A tyrosine stood on the helical face of the target, a DNA-binding helix-turn-helix protein from Clostridium, in a strip of nonpolar side chains bordered by charged ones. The binder set against that face was a nanobody. All structures here were generated by a model, and the effects on binding were predicted from them, never measured.

Target sequence: MEILTLGEKIKRRRKELDMTLKDLAADRITPGQISLVESGRSNPSMDLLEYLAGALKTSTEYLMESEETQAEKICMYYEQMAEAYILTEDYITAEKYIENAMFYAEKYNLEYRKAKNLHLRATIHKRKR

Starting nanobody: QVQLVESGGGLVQAGGSLRLSCAASGYTFSIGARGWFRQAPGKEREGVAAMKLGNDKALYADSVKGRFTISRDKGKNTVYLQMDSLKPEDTATYYCAAIVIVSPDDPYLQWGQGTQVTVSS

This is the structural model for those sequences.
């Protein structure tokens, strides 16, 4: 699973559509300015974001989704996997998913996710006794 | 692709019973697990019960042990959750789930759409 910056989302989507920088820039902006946006060295206005979302056949909501929100979704996925494996008493696999979730929760300082995963660890220890 | 469809939810008074069904369609292997999660309003989804498909071993969250029973009908590819002695705190949307093992290195969770269970006091 990957967490992408705004610029990385734009670049990846542009390449998925087989577009050059010139194709995306069109008459709206310069290819050089698109390159600066993709590299994170320029912050696009809301008007430019709306144009880019349309041209890339995606949404401004997707482009604007923060790294923190992406990390939270990744944490929740790993937490669900861990809980499923706890219920089936596969604690080794459950702990691996908890470690993966904690990595993102700590990296992005997601306090609620940290607390959830500490609770899952405690549940494993309780069940193992 | 595996599809999971829940049914059997509804409104029941405390102390009552309900039986949920989860029919699966598509390819279901003889390994992995089938189970139930629930999500109460304003809370995160939590595990309730699971059955290992290799040996039909039933496993439960502590909050439901002795009250809920998971079972299956292999012929119908259907898993059931019998819920007895229901309490208001059991009120939630109940989701059928499966740990699907198509590749040994890449298991995944498949979800149903959920069925509402409301337990009135």
């Amino acid at each position: 699973m990957e967490i992408l910056t705004l610029g990385e989302k734009i670049k990846r989507r542009r390449k998925e559509l087989d577009m050059t920088l010139k194709d995306l820039a069109a008459d709206r902006i310069t290819p050089g300015q698109i390159s600066l946006v993709e590299s994170g060295r320029s912050n696009p206005s809301m008007d430019l974001l709306e144009y880019l979302a349309g041209a890339l056949k995606t949404s401004t909501e997707y482009l604007m989704e923060s790294e923190e929100t992406q990390a939270e979704k990744i944490c929740m996925y790993y937490e669900q996997m861990a809980e499923a494996y706890i219920l089936t008493e596969d604690y080794i696999t459950a702990e691996k998913y908890i470690e993966n979730a904690m990595f993102y929760a700590e990296k992005y300082n997601l306090e609620y996710r940290k607390a959830k995963n500490l609770h899952l660890r405690a549940t494993i220890h309780k069940r193992k006794r | 692709q595996v599809q999971l469809v829940e049914s059997g939810g509804g409104l029941v008074q405390a102390g009552g019973s309900l039986r949920l069904s989860c029919a699966a369609s598509g390819y279901t292997f003889s390994i992995g697990a089938r189970g139930w999660f629930r999500q109460a309003p304003g809370k995160e989804r939590e595990g309730v019960a699971a059955m290992k498909l290799g040996n039909d071993k039933a496993l439960y969250a502590d909050s439901v042990k002795g009250r809920f029973t998971i079972s299956r009908d292999k012929g119908k590819n259907t898993v059931y959750l019998q819920m007895d002695s229901l309490k208001p705190e059991d009120t939630a949307t109940y989701y059928c789930a499966a740990i699907v093992i198509v590749s040994p290195d890449d298991p995944y969770l498949q979800w149903g759409q959920g069925t509402q269970v409301t337990v009135s006091s």

Numbering ran sequentially along each chain, not by an antibody scheme. At the start, binder I99 in CDR3 lay against that tyrosine, target Y85, and its neighbour A84, while binder L109 covered target Q80 and M81. In CDR2, binder L59 rested on target L87, T88 and E89, and binder K57 formed a salt bridge with that glutamate. The framework added further packing and salt bridges.

Consider first A to V at position 50 with I to A at position 99, which was predicted to worsen binding greatly. The variant could not be placed reliably on the target. Alanine may have left a gap over target A84 and Y85, or valine may have crowded target L87 and T88. The starting nanobody remained the working design.

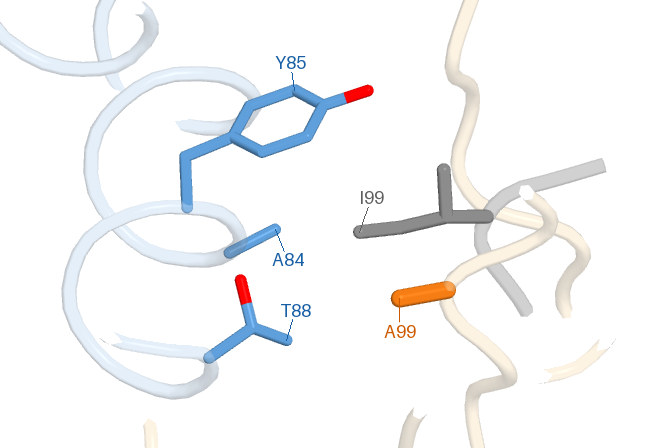
I to A at position 99, with the old side chain gray, the new one orange, and target A84, Y85 and T88 blue. These views use one predicted model apiece and draw its polar contacts as dashes; some don't hold up in repeat predictions, and the text doesn't count them.

If D to T at position 105 went ahead, the working design was expected to be roughly matched as a binder. Neither side chain kept a lasting contact with the target, which probably explained why removing the charge mattered little. The change was not kept.

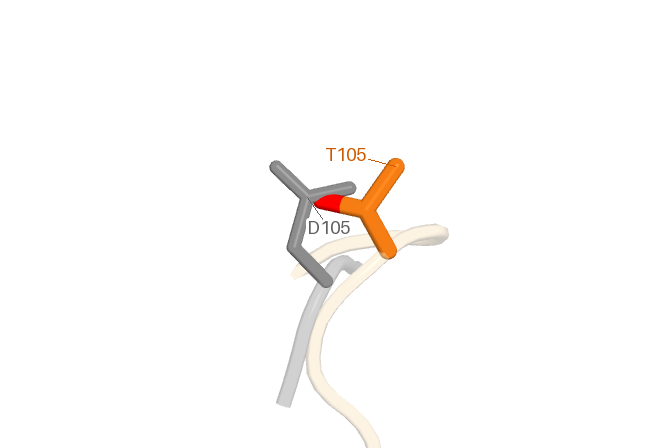
D to T at position 105, with no target residue near enough to draw.

Introduced into this binder, P to D at position 107 was a predicted improvement for binding. Proline had only grazed target Y77, M81, Y85 and Y97, whereas aspartate formed hydrogen bonds with Y85 and Y97. A carboxylate can accept bonds from neighbouring tyrosine hydroxyls, a likely source of the gain. This variant became the working design.

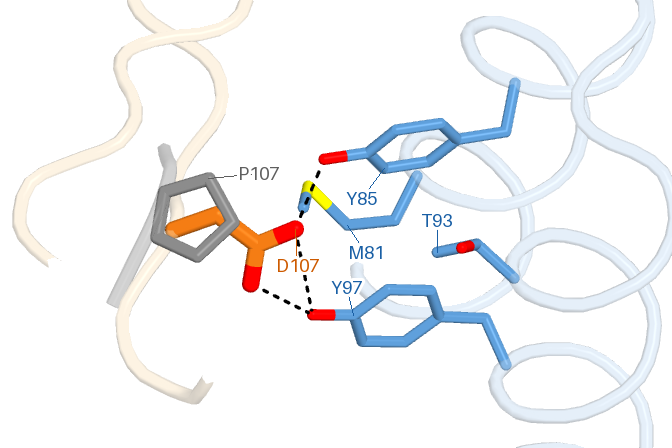
P to D at position 107, beside target M81, Y85, T93 and Y97.

Y to L at position 108 was a computed loss for binding. The tyrosine had brushed target Y77 and M81, and leucine kept only the light touch on M81. Even this glancing ring may have been useful, so it stayed.

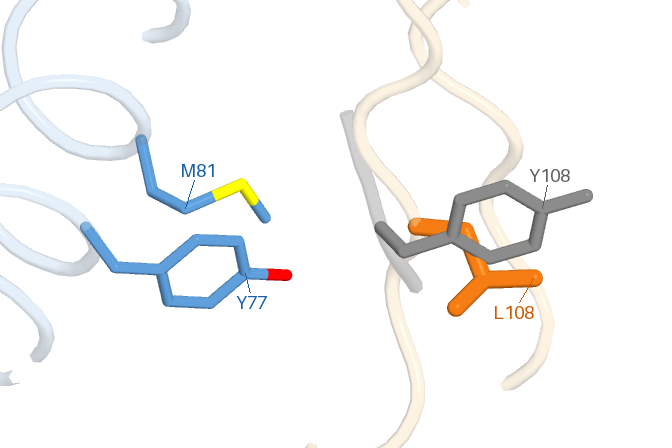
Y to L at position 108, near target Y77 and M81.

Consider next D to T at position 107, which weakened modelled binding. The hydrogen bonds to target Y85 and Y97 vanished, leaving faint contact with M81 and Y85. Threonine is polar, but its short, branched side chain apparently could not stand in for the carboxylate. Aspartate was retained.

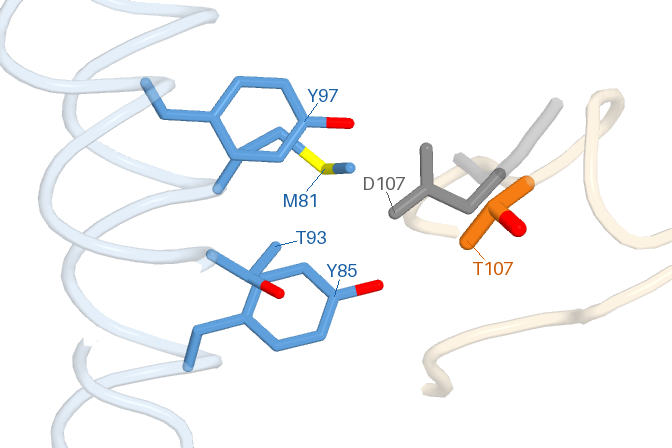
D to T at position 107, with target M81, Y85, T93 and Y97.

If L to Y at position 59 and D to S at position 107 were made together, the result was predicted to bind about as well as the working design. Binder Y59 lay on target L87, T88 and E89 as leucine had. Serine bonded to target Y85 but not Y97, and binder K57 lost its salt bridge. The contacts did not explain why these losses cost so little, and neither change was adopted.

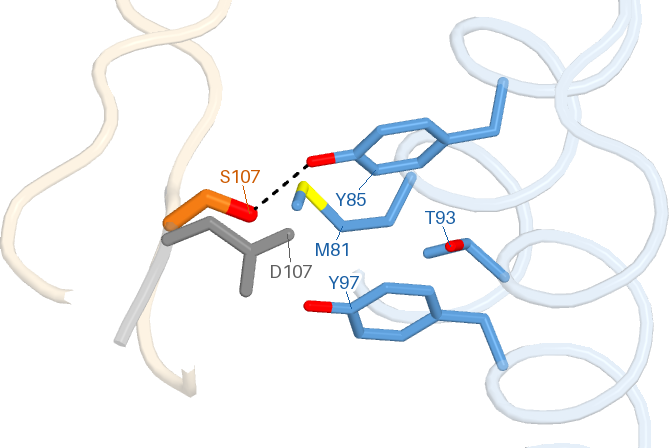
D to S at position 107, facing target M81, Y85, T93 and Y97.

Introduced together, A to Y at position 50 and Y to D at position 108 were a setback for predicted binding. Binder Y50 spread from target L87 onto A84 and T88, binder D108 hydrogen-bonded to target Y77, and backbone bonds appeared elsewhere. However, binder L109 lost its hold on target A84. The bulky ring may have shifted the fit, but the added contacts plainly guaranteed nothing, and the pair was dropped.

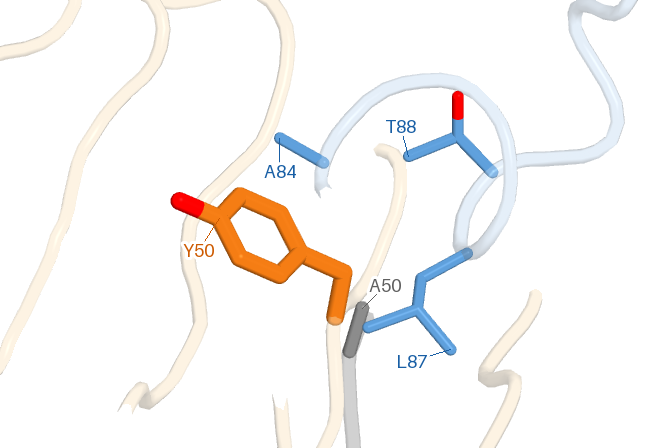
A to Y at position 50, next to target A84, L87 and T88.

D to W at position 107 with Y to Q at position 108 was a large predicted loss. No dependable bound arrangement emerged. Tryptophan probably could not reproduce the bonds to target Y85 and Y97, though removing the ring near target Y77 could also have contributed. The working design stood.

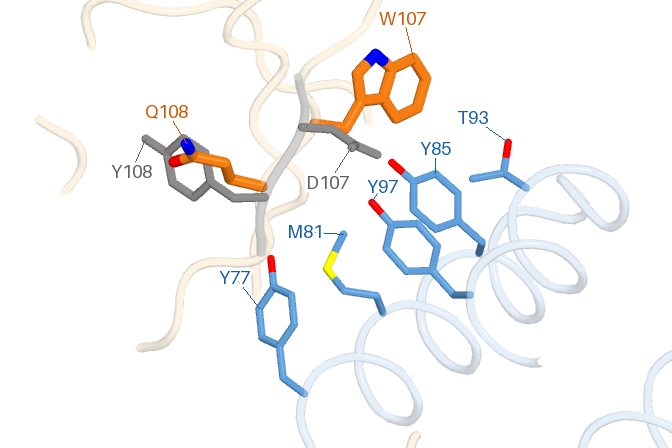
D to W at position 107 and Y to Q at position 108, with target Y77, M81, Y85 and Y97.

Take L to R at position 59 with D to Q at position 107, a step that worsened computed binding. Arginine gained a salt bridge to target E89, but left T88 and came near the like charge of target R127. Glutamine bonded to target Y85 alone. Repulsion or the missing bond to target Y97 may have outweighed new polar contacts from binder G47 and D62. Both changes were set aside.

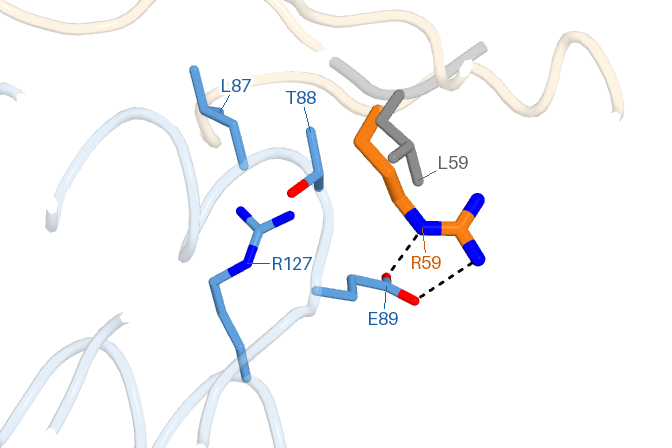
L to R at position 59, among target L87, T88, E89 and R127.

If K to R at position 57 and I to L at position 99 went ahead, the working design was expected to be outperformed. Arginine preserved the salt bridge to target E89, and leucine stayed on target Y85 while giving up A84. Binder G47 gained a backbone hydrogen bond to target E83, and binder D107 settled against target M81. The interface seemed to have seated better, although this step alone could not say which change was responsible. Both were carried forward.

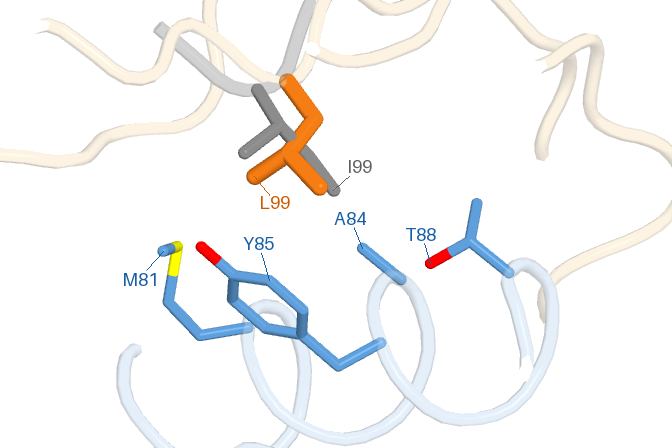
I to L at position 99, with target M81, A84, Y85 and T88.

Introduced into that design, R to L at position 57 and D to Y at position 107 were a severe setback for predicted binding. The model found no trustworthy placement. The pair removed both the charge that met target E89 and the carboxylate that linked target Y85 and Y97, so either could have been to blame. Neither was kept.

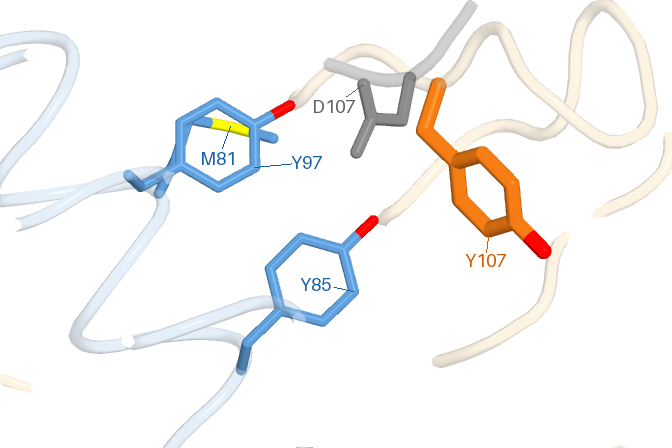
D to Y at position 107, beside target M81, Y85 and Y97.

L back to I at position 99 was a loss for modelled binding. Isoleucine regained target A84 and binder F37 reached target L87, but the backbone bond from binder G47 to target E83 disappeared. Because binder R57 stayed put, this step isolated a preference for leucine, which was retained. Isoleucine branches closer to the backbone and perhaps altered how the surfaces met.

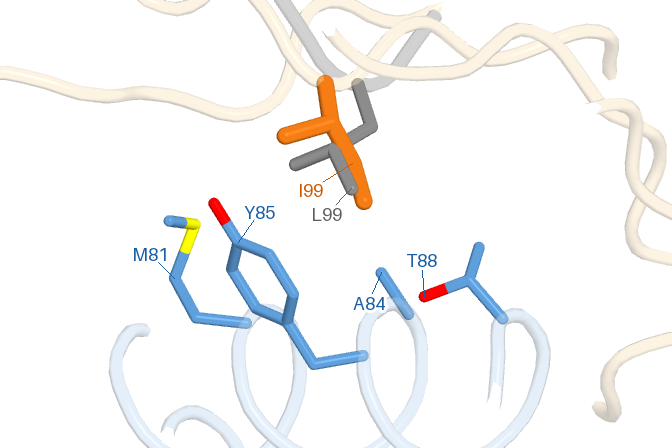
L to I at position 99, near target M81, A84, Y85 and T88.

Consider D to N at position 105 with L to E at position 109, which sharply worsened predicted binding. No reliable complex was obtained, and the pair was discarded. Binder D105 had only skimmed target K96, whereas binder L109 had covered target Q80, M81 and A84. Putting a charge on that patch was the likelier cause, though it was not tested alone.

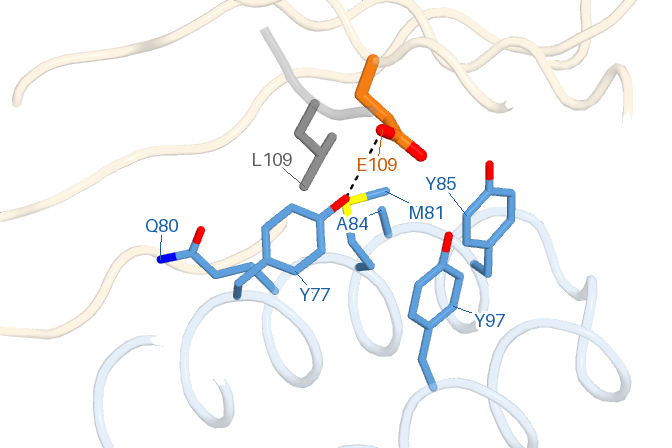
L to E at position 109, with target residues including Q80, M81 and A84.

If A to G at position 50 and D to Y at position 107 were made, the working design was predicted to remain by far the better binder. The variant's position on the target was uncertain. Glycine removed the methyl group that had touched target L87, and tyrosine may have been too large to fit by target Y85 and Y97. Nothing was carried forward.

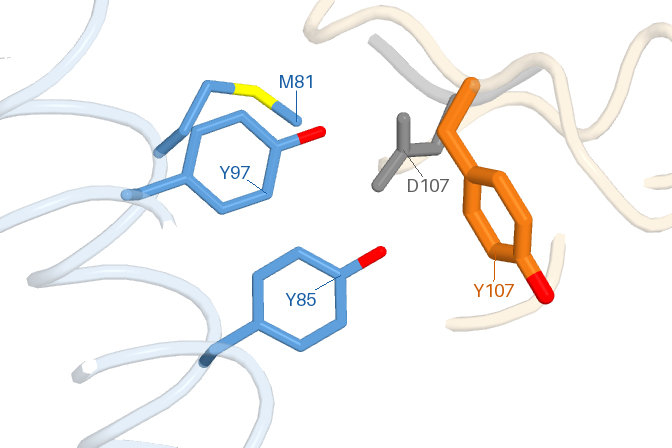
D to Y at position 107, shown with target M81, Y85 and Y97.

Introduced as a pair, D to N at position 107 and L to G at position 109 were a major setback for computed binding. There was no convincing interface to inspect. Asparagine kept aspartate's size but not its charge, while glycine stripped away the side chain over target Q80, M81 and A84. Their effects could not be separated, and both were rejected.

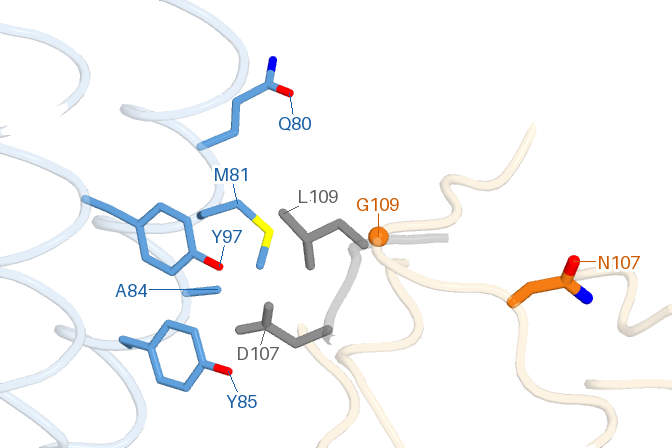
D to N at position 107 and L to G at position 109, overlaid on the earlier design's pose, with target Q80, M81, A84, Y85 and Y97.

L to Q at position 109, on its own, was a large loss for predicted binding. Again the nanobody could not be positioned with confidence. Glutamine is near leucine in size but polar, suggesting that target Q80, M81 and A84 needed a nonpolar cover. That reading also fitted the glutamate and glycine variants, and leucine stayed.

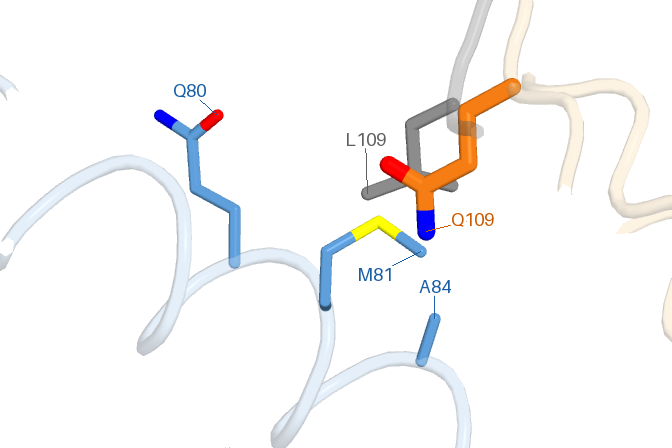
L to Q at position 109, facing target Q80, M81 and A84.

Take I to W at position 101 with D to V at position 107, which lowered expected binding. Isoleucine had lightly touched target Y85, but tryptophan found no stable partner. Valine, whose side chain cannot form hydrogen bonds, only brushed target M81, Y85 and Y97. New contact between binder L99 and target A84 apparently did not compensate, and the working design was unchanged.

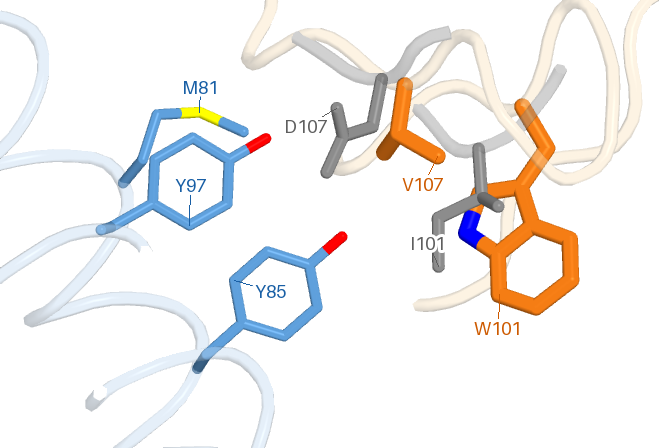
I to W at position 101 and D to V at position 107, with target M81, Y85 and Y97.

If F to G at position 29 and L to V at position 59 went ahead, the working design was predicted to be surpassed. Binder L59 had by then rested on target E89 alone, while valine met both L87 and E89. Binder R57 also packed against target E89, although binder E44 and W111 lost their packing on target Y112 and Q80, respectively. Position 29, in CDR1, made no steady contact before or after. A snugger fit of valine was plausible, but an indirect effect of glycine could not be excluded. Both changes were kept.

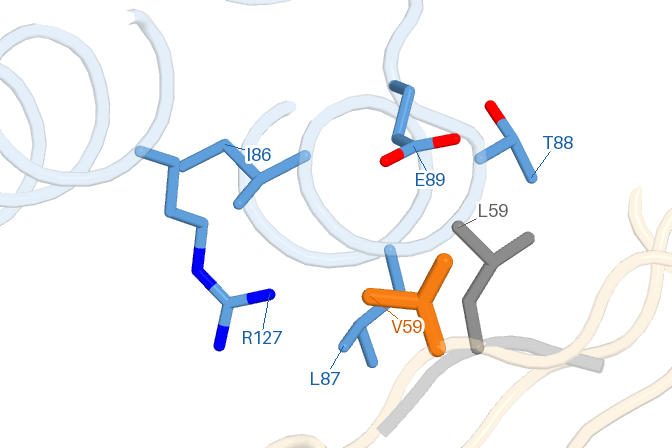
L to V at position 59, among target I86, L87, T88, E89 and R127.

That variant was the best overall, with a confidently modelled interface and far better predicted binding than the start. It carried F to G at position 29, K to R at position 57, L to V at position 59, I to L at position 99 and P to D at position 107.

Final nanobody: QVQLVESGGGLVQAGGSLRLSCAASGYTGSIGARGWFRQAPGKEREGVAAMKLGNDRAVYADSVKGRFTISRDKGKNTVYLQMDSLKPEDTATYYCAALVIVSPDDDYLQWGQGTQVTVSS

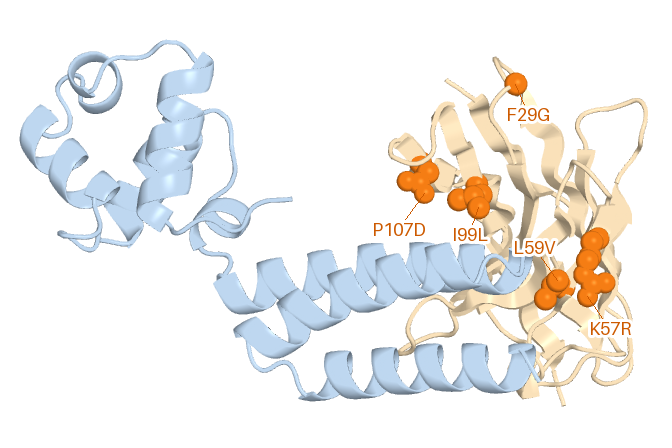
The whole final complex, with the target pale blue, the binder pale orange and the side chains that differ from the start as orange spheres.

The predictions favored a CDR3 that combined precise hydrogen bonding with nonpolar packing: aspartate at position 107 to bond with target Y85 and Y97, leucine at 109 to cover target Q80, M81 and A84, and leucine rather than isoleucine at 99 against target Y85. Tyrosine was preferred to leucine at 108. In CDR2, where the evidence came only from paired changes, they favored a small alanine at 50 on target L87, a positive side chain at 57 for target E89, and a compact nonpolar one at 59.

The framework completed the modelled interface, though these positions were never varied. Binder F37 lay on target E83 and A84, binder E44 paired with target R113 and K116, and binder D62 paired with target K126. The predictions argued against polar side chains or glycine at 109, against threonine at 107 and, less directly, against valine or large rings there. They also warned against preferring a variant merely because it made more contacts.